# Side-chain changes in a minibinder for a Tanacetum PH domain-containing protein

The target is a PH domain-containing protein from Tanacetum cinerariifolium, and the sequence used here may be only one domain of it. The binding site is an extended, almost entirely helical surface of hydrophobic and charged side chains. The binder has 93 residues and lies against it with two helices joined by a loop.

Target sequence: MLFRDRRAHAHTRLLMEAEARMSREAWTRAINACDLVHGEVISLRTNVLGQIPEIRELQAADRRRQTVISELLRLEHRRSRETSESRTALQGQITALQAQVTALQAQVASLQGLARDPTHPEPLEEAGGSA

Starting binder sequence: GKEEEAIEAFAQIAELVAEFAKALKKYVKTKERALESLRKLLKTTDPEEQEEYIKEFERLLKRLEKIAKKIERIKKELIKTGEKRDELMEELE

A model of the two together, with the target as the first chain:
Amino acid sequence: MLFRDRRAHAHTRLLMEAEARMSREAWTRAINACDLVHGEVISLRTNVLGQIPEIRELQAADRRRQTVISELLRLEHRRSRETSESRTALQGQITALQAQVTALQAQVASLQGLARDPTHPEPLEEAGGSA
Amino acid sequence: GKEEEAIEAFAQIAELVAEFAKALKKYVKTKERALESLRKLLKTTDPEEQEEYIKEFERLLKRLEKIAKKIERIKKELIKTGEKRDELMEELE
């Protein structure tokens, strides 16, 4: 009896440790994604929305309007490069998070099975081994 | 017991990660729309079209700000639930 209980508890602990590692990776990804998103939103507000009142006021002064539009085109070109890099980074985080959801859900199901019958553990799935 | 509470925390974490990924995907799509609206603004010299694209960009930027707040809330809940899970696991030692 005691050997079966200890084996079941050891198996449960291994599964919980693997799940915990994966969830810590997930919240690290969430932190990085939030920082990137907040930085992008601030940049859009500061660099683009902040110049809109000037565009509206310069309609009668065509030369100044063209200068402001030219500066925005230059900023848009820089922003386009940064946006492509940000899109790639965010899509990578989305893909990784979706994979972690699948693995986390499978491990939760295994843990729930162990809670009902700890003497017959399910096979342990390896939490994502990333390199 | 504590083991069941830990398993419930794991389940909640999986749901929070799924919600975060979904919201982040919506952020990317909404940002693409906002940048297209800006691109159209920079190509037109018609004041009526300029005003149309400015209003569209302002609407989409407000939506991006709402999504950024949503992912921040999910991130905070994810960290809080993960810390609770870690405490429960230490108690199971």

All structures and binding effects described here are computed, and none is measured. Each design carries several substitutions in the binder and is compared with the template, the best design up to that point.

## Hydrophobic faces and their polar edges

Design 1 has alanine in place of Leu24 and Glu72, isoleucine in place of Leu38 and phenylalanine in place of Leu78, and it is expected to be a weaker binder. In the template, Leu24 rests against target Ala33, Leu90 and Ile94, which alanine is probably too short to span. The variant cannot be placed reliably on the target, so this remains an inference.

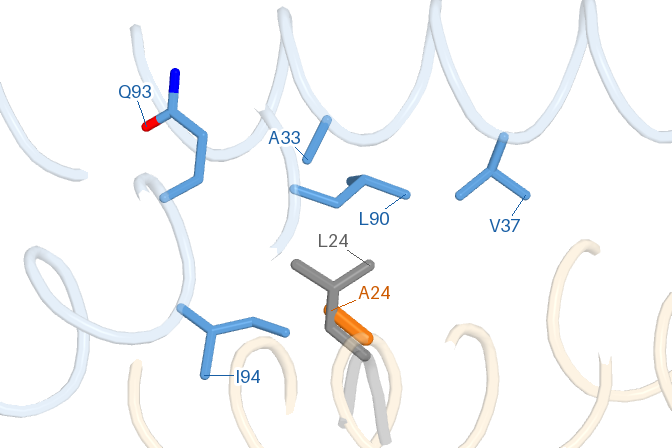
Alanine in place of binder Leu24 near target Ala33, Leu90 and Ile94, with the old side chain gray, the new one orange and target residues blue. Throughout, dashed lines are the polar contacts of just the one model drawn; the text goes by what most predictions agree on, which may be fewer bonds.

With threonine in place of Glu3, isoleucine in place of Phe20 and tryptophan in place of Thr45, the modelled interaction of design 2 is essentially unchanged. The smaller Ile20 keeps target Cys34 but gives up Ala30, Ala33 and Leu97. Meanwhile the loop's Trp45 lies against target Arg65, Gln66 and Ile69, perhaps compensating.

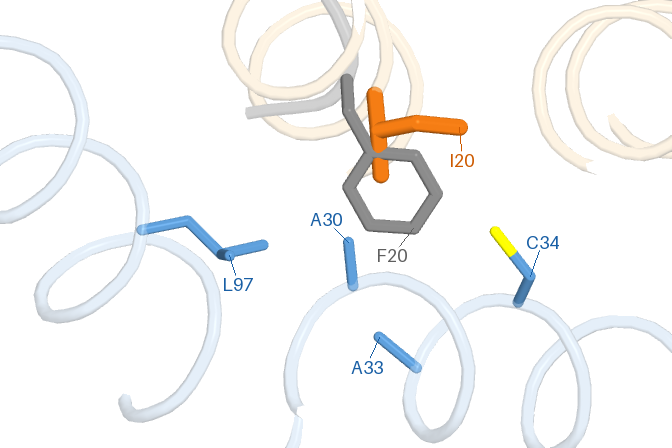
Isoleucine in place of binder Phe20, with target Ala30, Ala33, Cys34 and Leu97.

Design 3 puts glutamate in place of Thr45, aspartate in place of Glu65, serine in place of Glu72 and isoleucine in place of Arg85. It is expected to bind about as well as the template. The shorter Asp65 loses the salt bridge to target Arg45. Ile85 forfeits a hydrogen bond to target Ser23 but also removes a positive charge beside target Arg24, which may offset the losses.

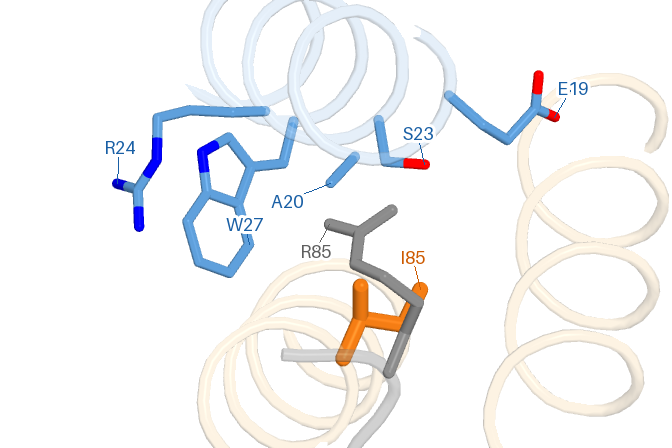
Isoleucine in place of binder Arg85, with target Ala20, Ser23 and Arg24.

For design 4, with leucine in place of Phe10, valine in place of Ala68, glutamine in place of Glu72 and arginine in place of Ile79, the modelled interaction holds steady. Leu10 retains target Met16 and Glu19 but no longer reaches Ala20 or Leu111. Val68 adds packing against target Val37, His38 and Val41, a possible counterweight.

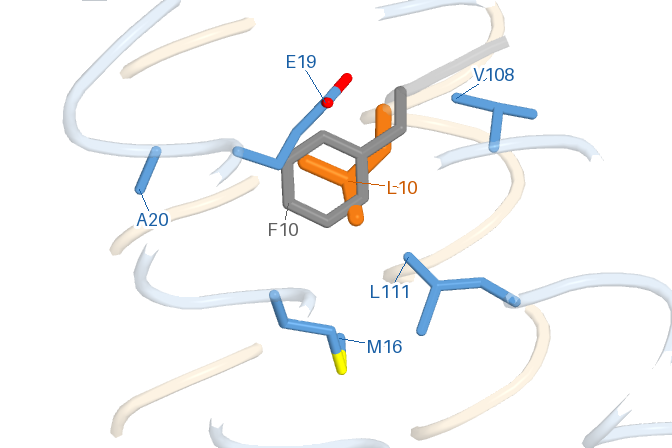
Leucine in place of binder Phe10, with target Met16, Glu19, Ala20 and Leu111.

Design 5 carries aspartate in place of Phe10, arginine in place of Lys25, phenylalanine in place of Leu64 and leucine in place of Arg85. The modelled interaction gets much weaker, and no dependable complex emerges. One plausible cause is that Asp10 brings a negative charge into a largely hydrophobic patch beside target Glu19.

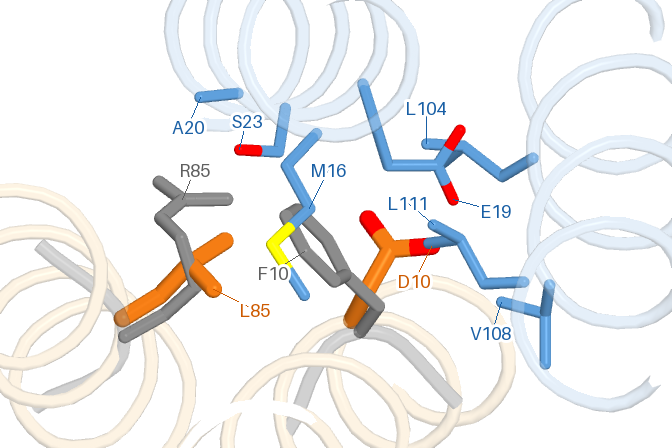
Aspartate in place of binder Phe10 and leucine in place of Arg85, laid onto the template's pose, with target Met16, Glu19, Ser23 and Leu111.

Tyrosine in place of both Ile7 and Ile54, with arginine in place of Tyr27, gives design 6, which is expected to be a far weaker binder. Its placement is uncertain. The template's Tyr27 covers target Val37, Val41 and Leu90 while hydrogen bonding to Glu40, and arginine may suit that nonpolar surface poorly. The new tyrosines could also crowd sites that held isoleucine.

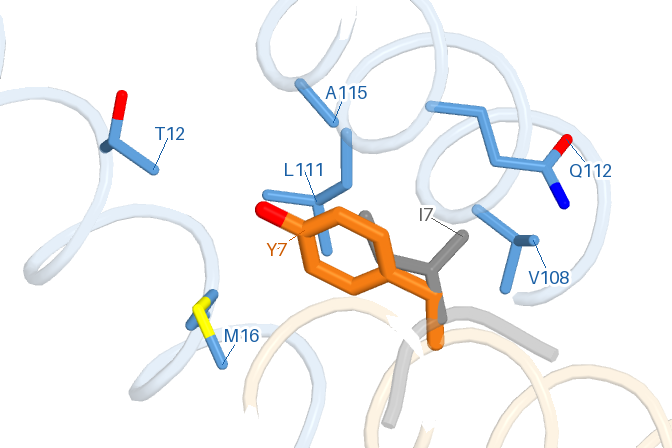
Tyrosine in place of binder Ile7, with target Met16, Leu111 and Gln112.

Design 7 has tyrosine in place of Ala11, glutamine in place of Leu35 and threonine in place of Ile71, and its predicted binding is about the same. Tyr11 meets target Val108, just as alanine does. Gln35 gains a hydrogen bond to target Thr83, while Thr71 draws back from target Cys34 and Val37.

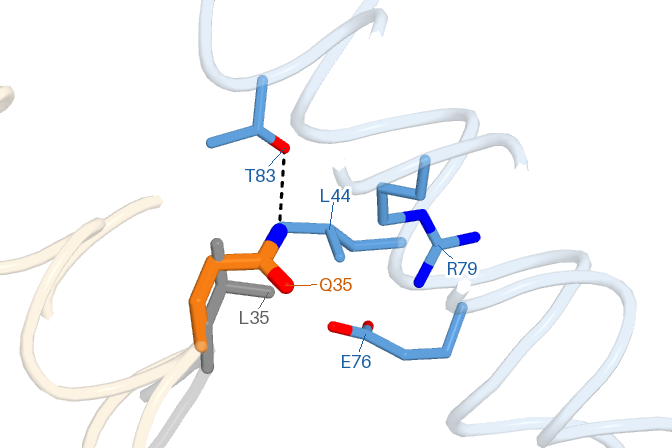
Glutamine in place of binder Leu35, with target Leu44, Glu76 and Thr83.

Glutamine in place of both Glu51 and Glu72 leaves the modelled interaction of design 8 much as it was. Gln51 loses the salt bridge to target Arg56, and Gln72 settles against target Cys34. That bridge may be dispensable because binder Glu58 also pairs with the same arginine.

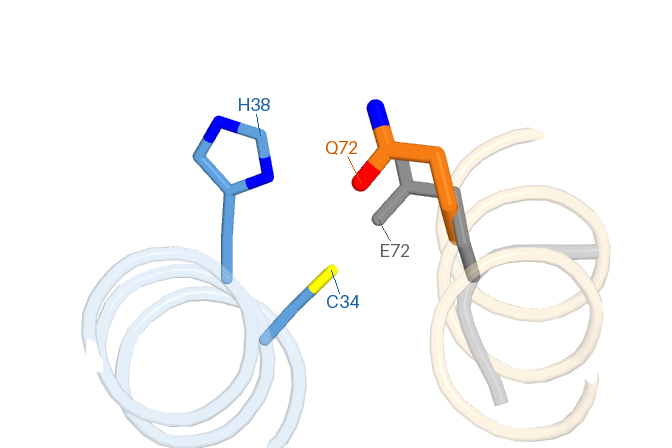
Glutamine in place of binder Glu72, with target Cys34 and His38.

In design 9, methionine stands in place of Leu35, proline in place of Leu38, arginine in place of Ile71 and tyrosine in place of Gly82. The modelled interaction gets far weaker, with no trustworthy binding arrangement. Proline probably disrupts the first helix where Leu38 meets target Val48, and Tyr82 may not fit beside target Trp27.

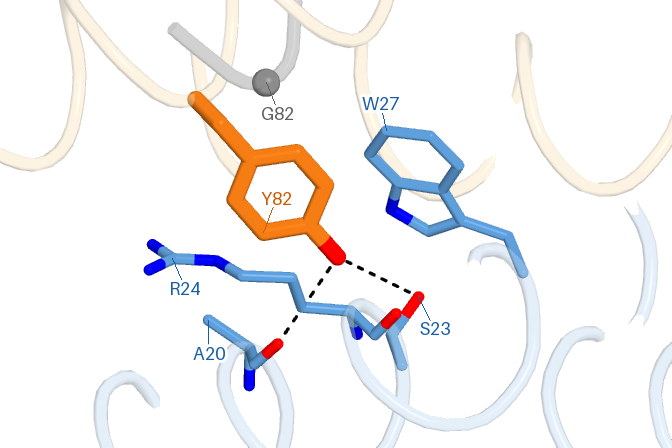
Tyrosine in place of binder Gly82, with target Ser23, Arg24 and Trp27.

Design 10, with isoleucine in place of Phe10 and alanine in place of Ile71, is expected to be a stronger binder and becomes the template. Both side chains touch less of the target: Ile10 keeps only target Glu19 and Leu111, and Ala71 merely grazes target Cys34. Binder Arg85 gains a salt bridge to target Glu19, but the contacts do not clearly explain the improvement.

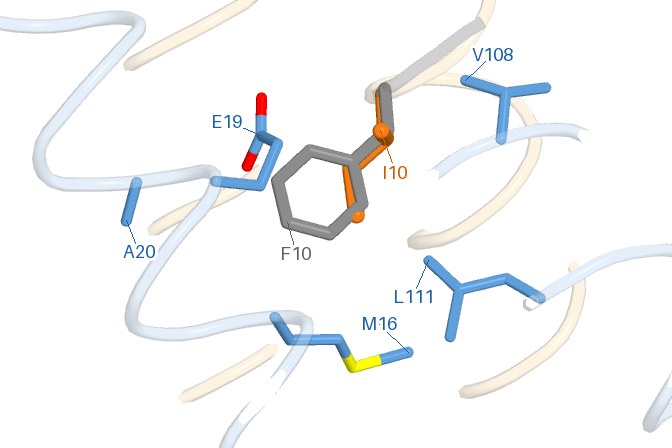
Isoleucine in place of binder Phe10, with target Met16, Glu19, Ala20 and Leu111.

## The central patch and the surface around target Arg56

Design 11 introduces phenylalanine in place of Leu24, aspartate in place of Ile54 and alanine in place of Leu64, and the modelled interaction gets weaker. Phe24 extends its packing to target Val37 and Leu90. Asp54, however, abandons target Ile52 and pairs with target Arg56, whose bridge to binder Glu51 disappears. Exchanging nonpolar packing for a competing charge may be the cost.

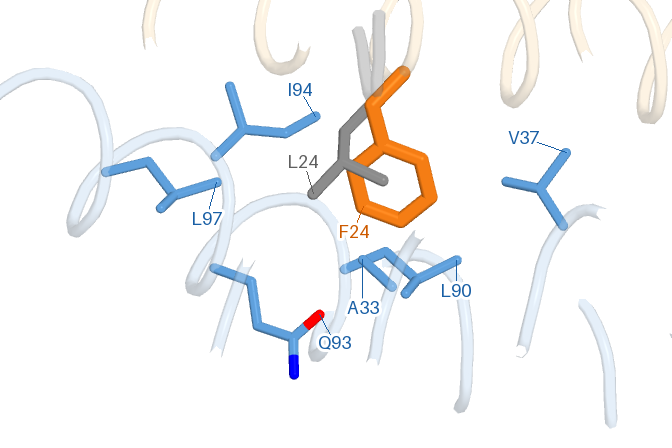
Phenylalanine in place of binder Leu24, with target Ala33, Val37, Leu90 and Ile94.

With threonine in place of Ile54, lysine in place of Glu58 and phenylalanine in place of Leu61, design 12 is expected to be a weaker binder. Phe61 keeps leucine's partners, target Leu44, Arg45 and Leu49. Thr54 hydrogen bonds to target Arg56 but leaves Ile52, while Lys58 replaces a salt bridge to that arginine with a like charge. Either loss could account for the decline.

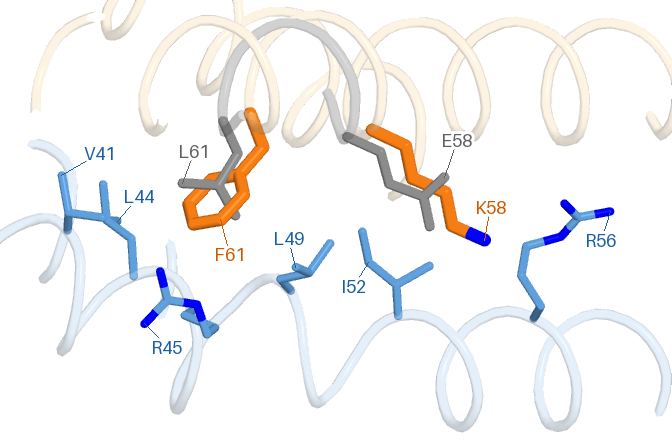
Phenylalanine in place of binder Leu61 and lysine in place of Glu58, with target Leu44, Arg45, Leu49 and Arg56.

## The surfaces around target Met16, Trp27 and Ile94

Design 13 has lysine in place of Glu3, phenylalanine in place of Ile10, valine in place of Phe20 and tyrosine in place of Glu65. The modelled interaction gets stronger, and all four substitutions are carried forward. The restored Phe10 recovers target Met16 and Ala20, and Lys3 also lies against that methionine. Val20 covers just target Ala30 and Cys34, while Tyr65 packs against target Arg45 instead of forming a salt bridge. No single substitution can be credited.

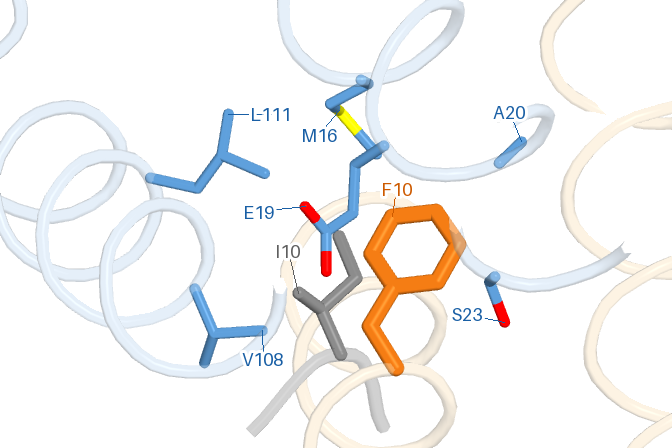
Phenylalanine in place of binder Ile10, with target Met16, Glu19, Ala20 and Leu111.

Methionine in place of Phe10, aspartate in place of Glu51 and phenylalanine in place of Arg85 make design 14, expected to be a much weaker binder. Met10 loses target Ala20, and Asp51 falls short of target Arg56. Phe85 reaches target Ala20 and Trp27 but cannot hydrogen bond to Ser23. Related losses were tolerated in earlier designs, so their combination or the new template may matter.

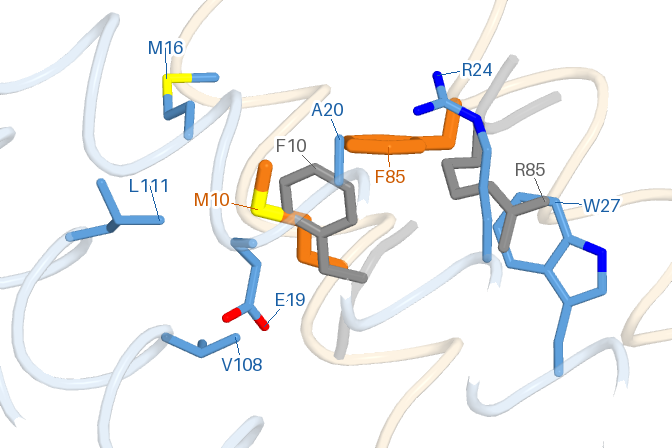
Methionine in place of binder Phe10 and phenylalanine in place of Arg85, with target Met16, Ala20, Arg24 and Trp27.

In design 15, tryptophan in place of both Ala18 and Leu78 accompanies phenylalanine in place of Val20 and arginine in place of Lys25. The modelled interaction gets weaker. Phe20 and Trp78 both reach target Ala30 and Leu97, and Arg25 hydrogen bonds to target Gln98. Position 78 loses target Ile31 and a backbone hydrogen bond to Trp27. Despite the added contacts, the large rings may crowd one another.

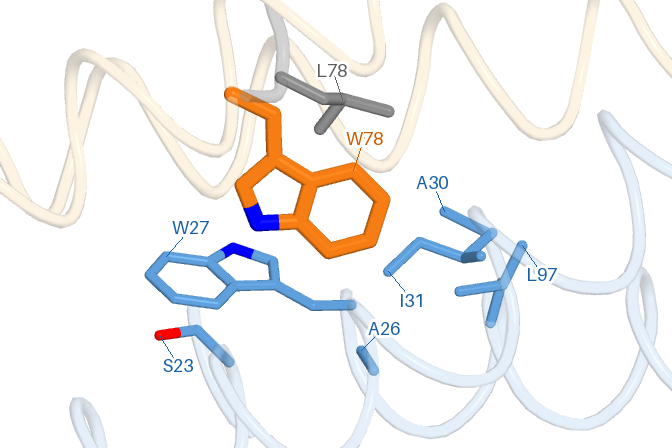
Tryptophan in place of binder Leu78, with target Ala26, Trp27, Ala30 and Leu97.

Design 16, carrying phenylalanine in place of Leu24, serine in place of Asp46 and leucine in place of Phe57, is expected to be a far stronger binder and becomes the template. Where Leu24 touches only target Ile94, the ring also spans Ala33, Leu36, Val37 and Leu90. Leu57 keeps target Val48, Ser46 only brushes target Ala60, and binder Gln50 gains hydrogen bonds to target Arg65 and the Ile55 backbone. Filling the hydrophobic patch probably helps, but Phe24 also occurs in design 11, so its benefit may depend on the accompanying residues.

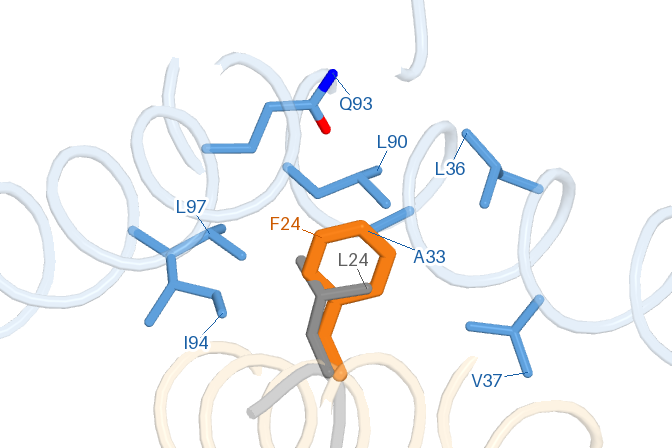
Phenylalanine in place of binder Leu24, with target Ala33, Leu36, Val37, Leu90 and Ile94.

## The helix ends and the flank at target Val41

With leucine in place of Phe10 and methionine in place of Glu93, the modelled interaction of design 17 gets much weaker. Leu10 holds only target Glu19, losing Met16, Ala20 and Leu111, while Met93 picks up target Glu17. Farther away, binder Leu38 parts from target Ile69 and Leu72. Leucine at position 10 is tolerated in design 4, so any need for the ring seems to depend on context.

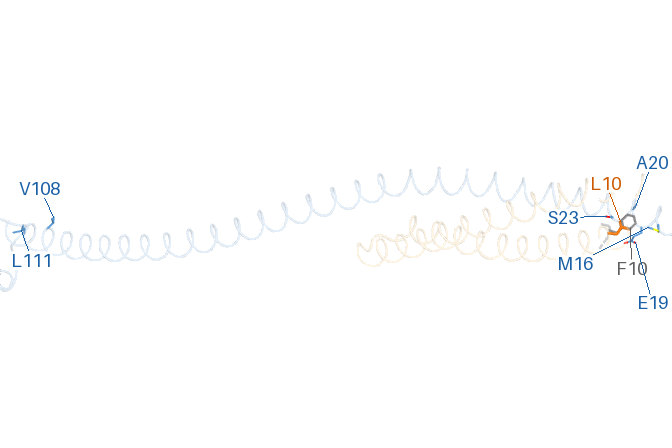
Leucine in place of binder Phe10, with target Met16, Glu19, Ala20 and Leu111.

Design 18 places glutamate in place of both Lys3 and Tyr65, and methionine in place of Arg85. It is expected to be a far weaker binder. Glu65 regains the salt bridge to target Arg45, and Met85 still packs against target Ser23 and Arg24 but without the hydrogen bond. Binder Leu38 again loses target Ile69 and Leu72, hinting at a wider shift, though the local contacts hardly explain so large a drop.

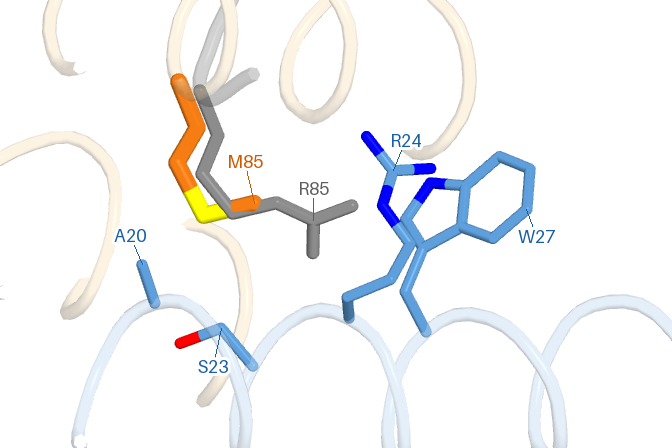
Methionine in place of binder Arg85, with target Ser23 and Arg24.

Design 19 has alanine in place of Lys3, glycine in place of Ala6, leucine in place of Arg39 and phenylalanine in place of Leu64, and the modelled interaction gets far weaker. Ala3 retreats from target Met16, and Leu39 moves from target Leu73 to His77. Phe64 adds target Leu44 to its contact with Val41. Glycine may also loosen the first helix, although the cause is not isolated.

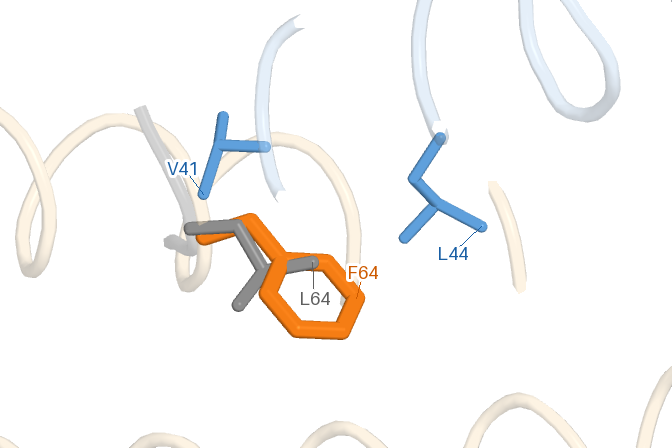
Phenylalanine in place of binder Leu64, with target Val41 and Leu44.

## The complex and the target's preferences

Design 16 is the best overall. It is expected to be a far stronger binder than the starting design, and its interface is predicted with confidence. It differs from the start at Lys3, Val20, Phe24, Ser46, Leu57, Tyr65 and Ala71.

Best binder sequence: GKKEEAIEAFAQIAELVAEVAKAFKKYVKTKERALESLRKLLKTTSPEEQEEYIKELERLLKRLYKIAKKAERIKKELIKTGEKRDELMEELE

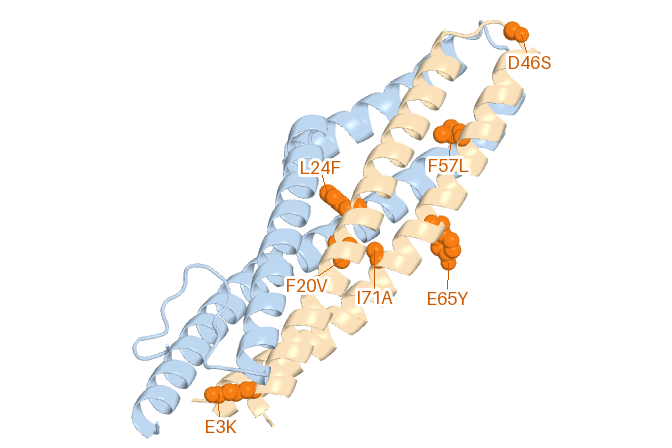
The whole final complex, with the target pale blue, the binder pale orange and side chains that differ from the start as orange spheres.

The predictions favor hydrophobic side chains matched in size to each part of this long surface. On the first helix, binder Phe10 covers target Met16, Ala20 and Leu111, Phe24 fills the patch between target Val37 and Ile94, and Tyr27 lies over target Val37 and Val41. Binder Leu38 meets target Ile69, Leu72 and Leu73. On the second helix, aliphatic residues suit binder positions 54, 57, 61 and 78, while small ones suffice at 71 and, on the first helix, at 20.

At the edges, the predictions favor keeping binder Glu58 opposite target Arg56, Tyr65 against target Arg45 and Lys3 beside target Met16. They also lean toward binder Arg85, which hydrogen bonds to target Ser23, although one design tolerates isoleucine there.

They disfavor a charge at binder position 10, polar residues at 54, proline or added glycine in the first helix, and large rings at 64, 78 or 82. Because every substitution is tested alongside others, these preferences are inferences, and more contact alone does not assure a stronger modelled interaction.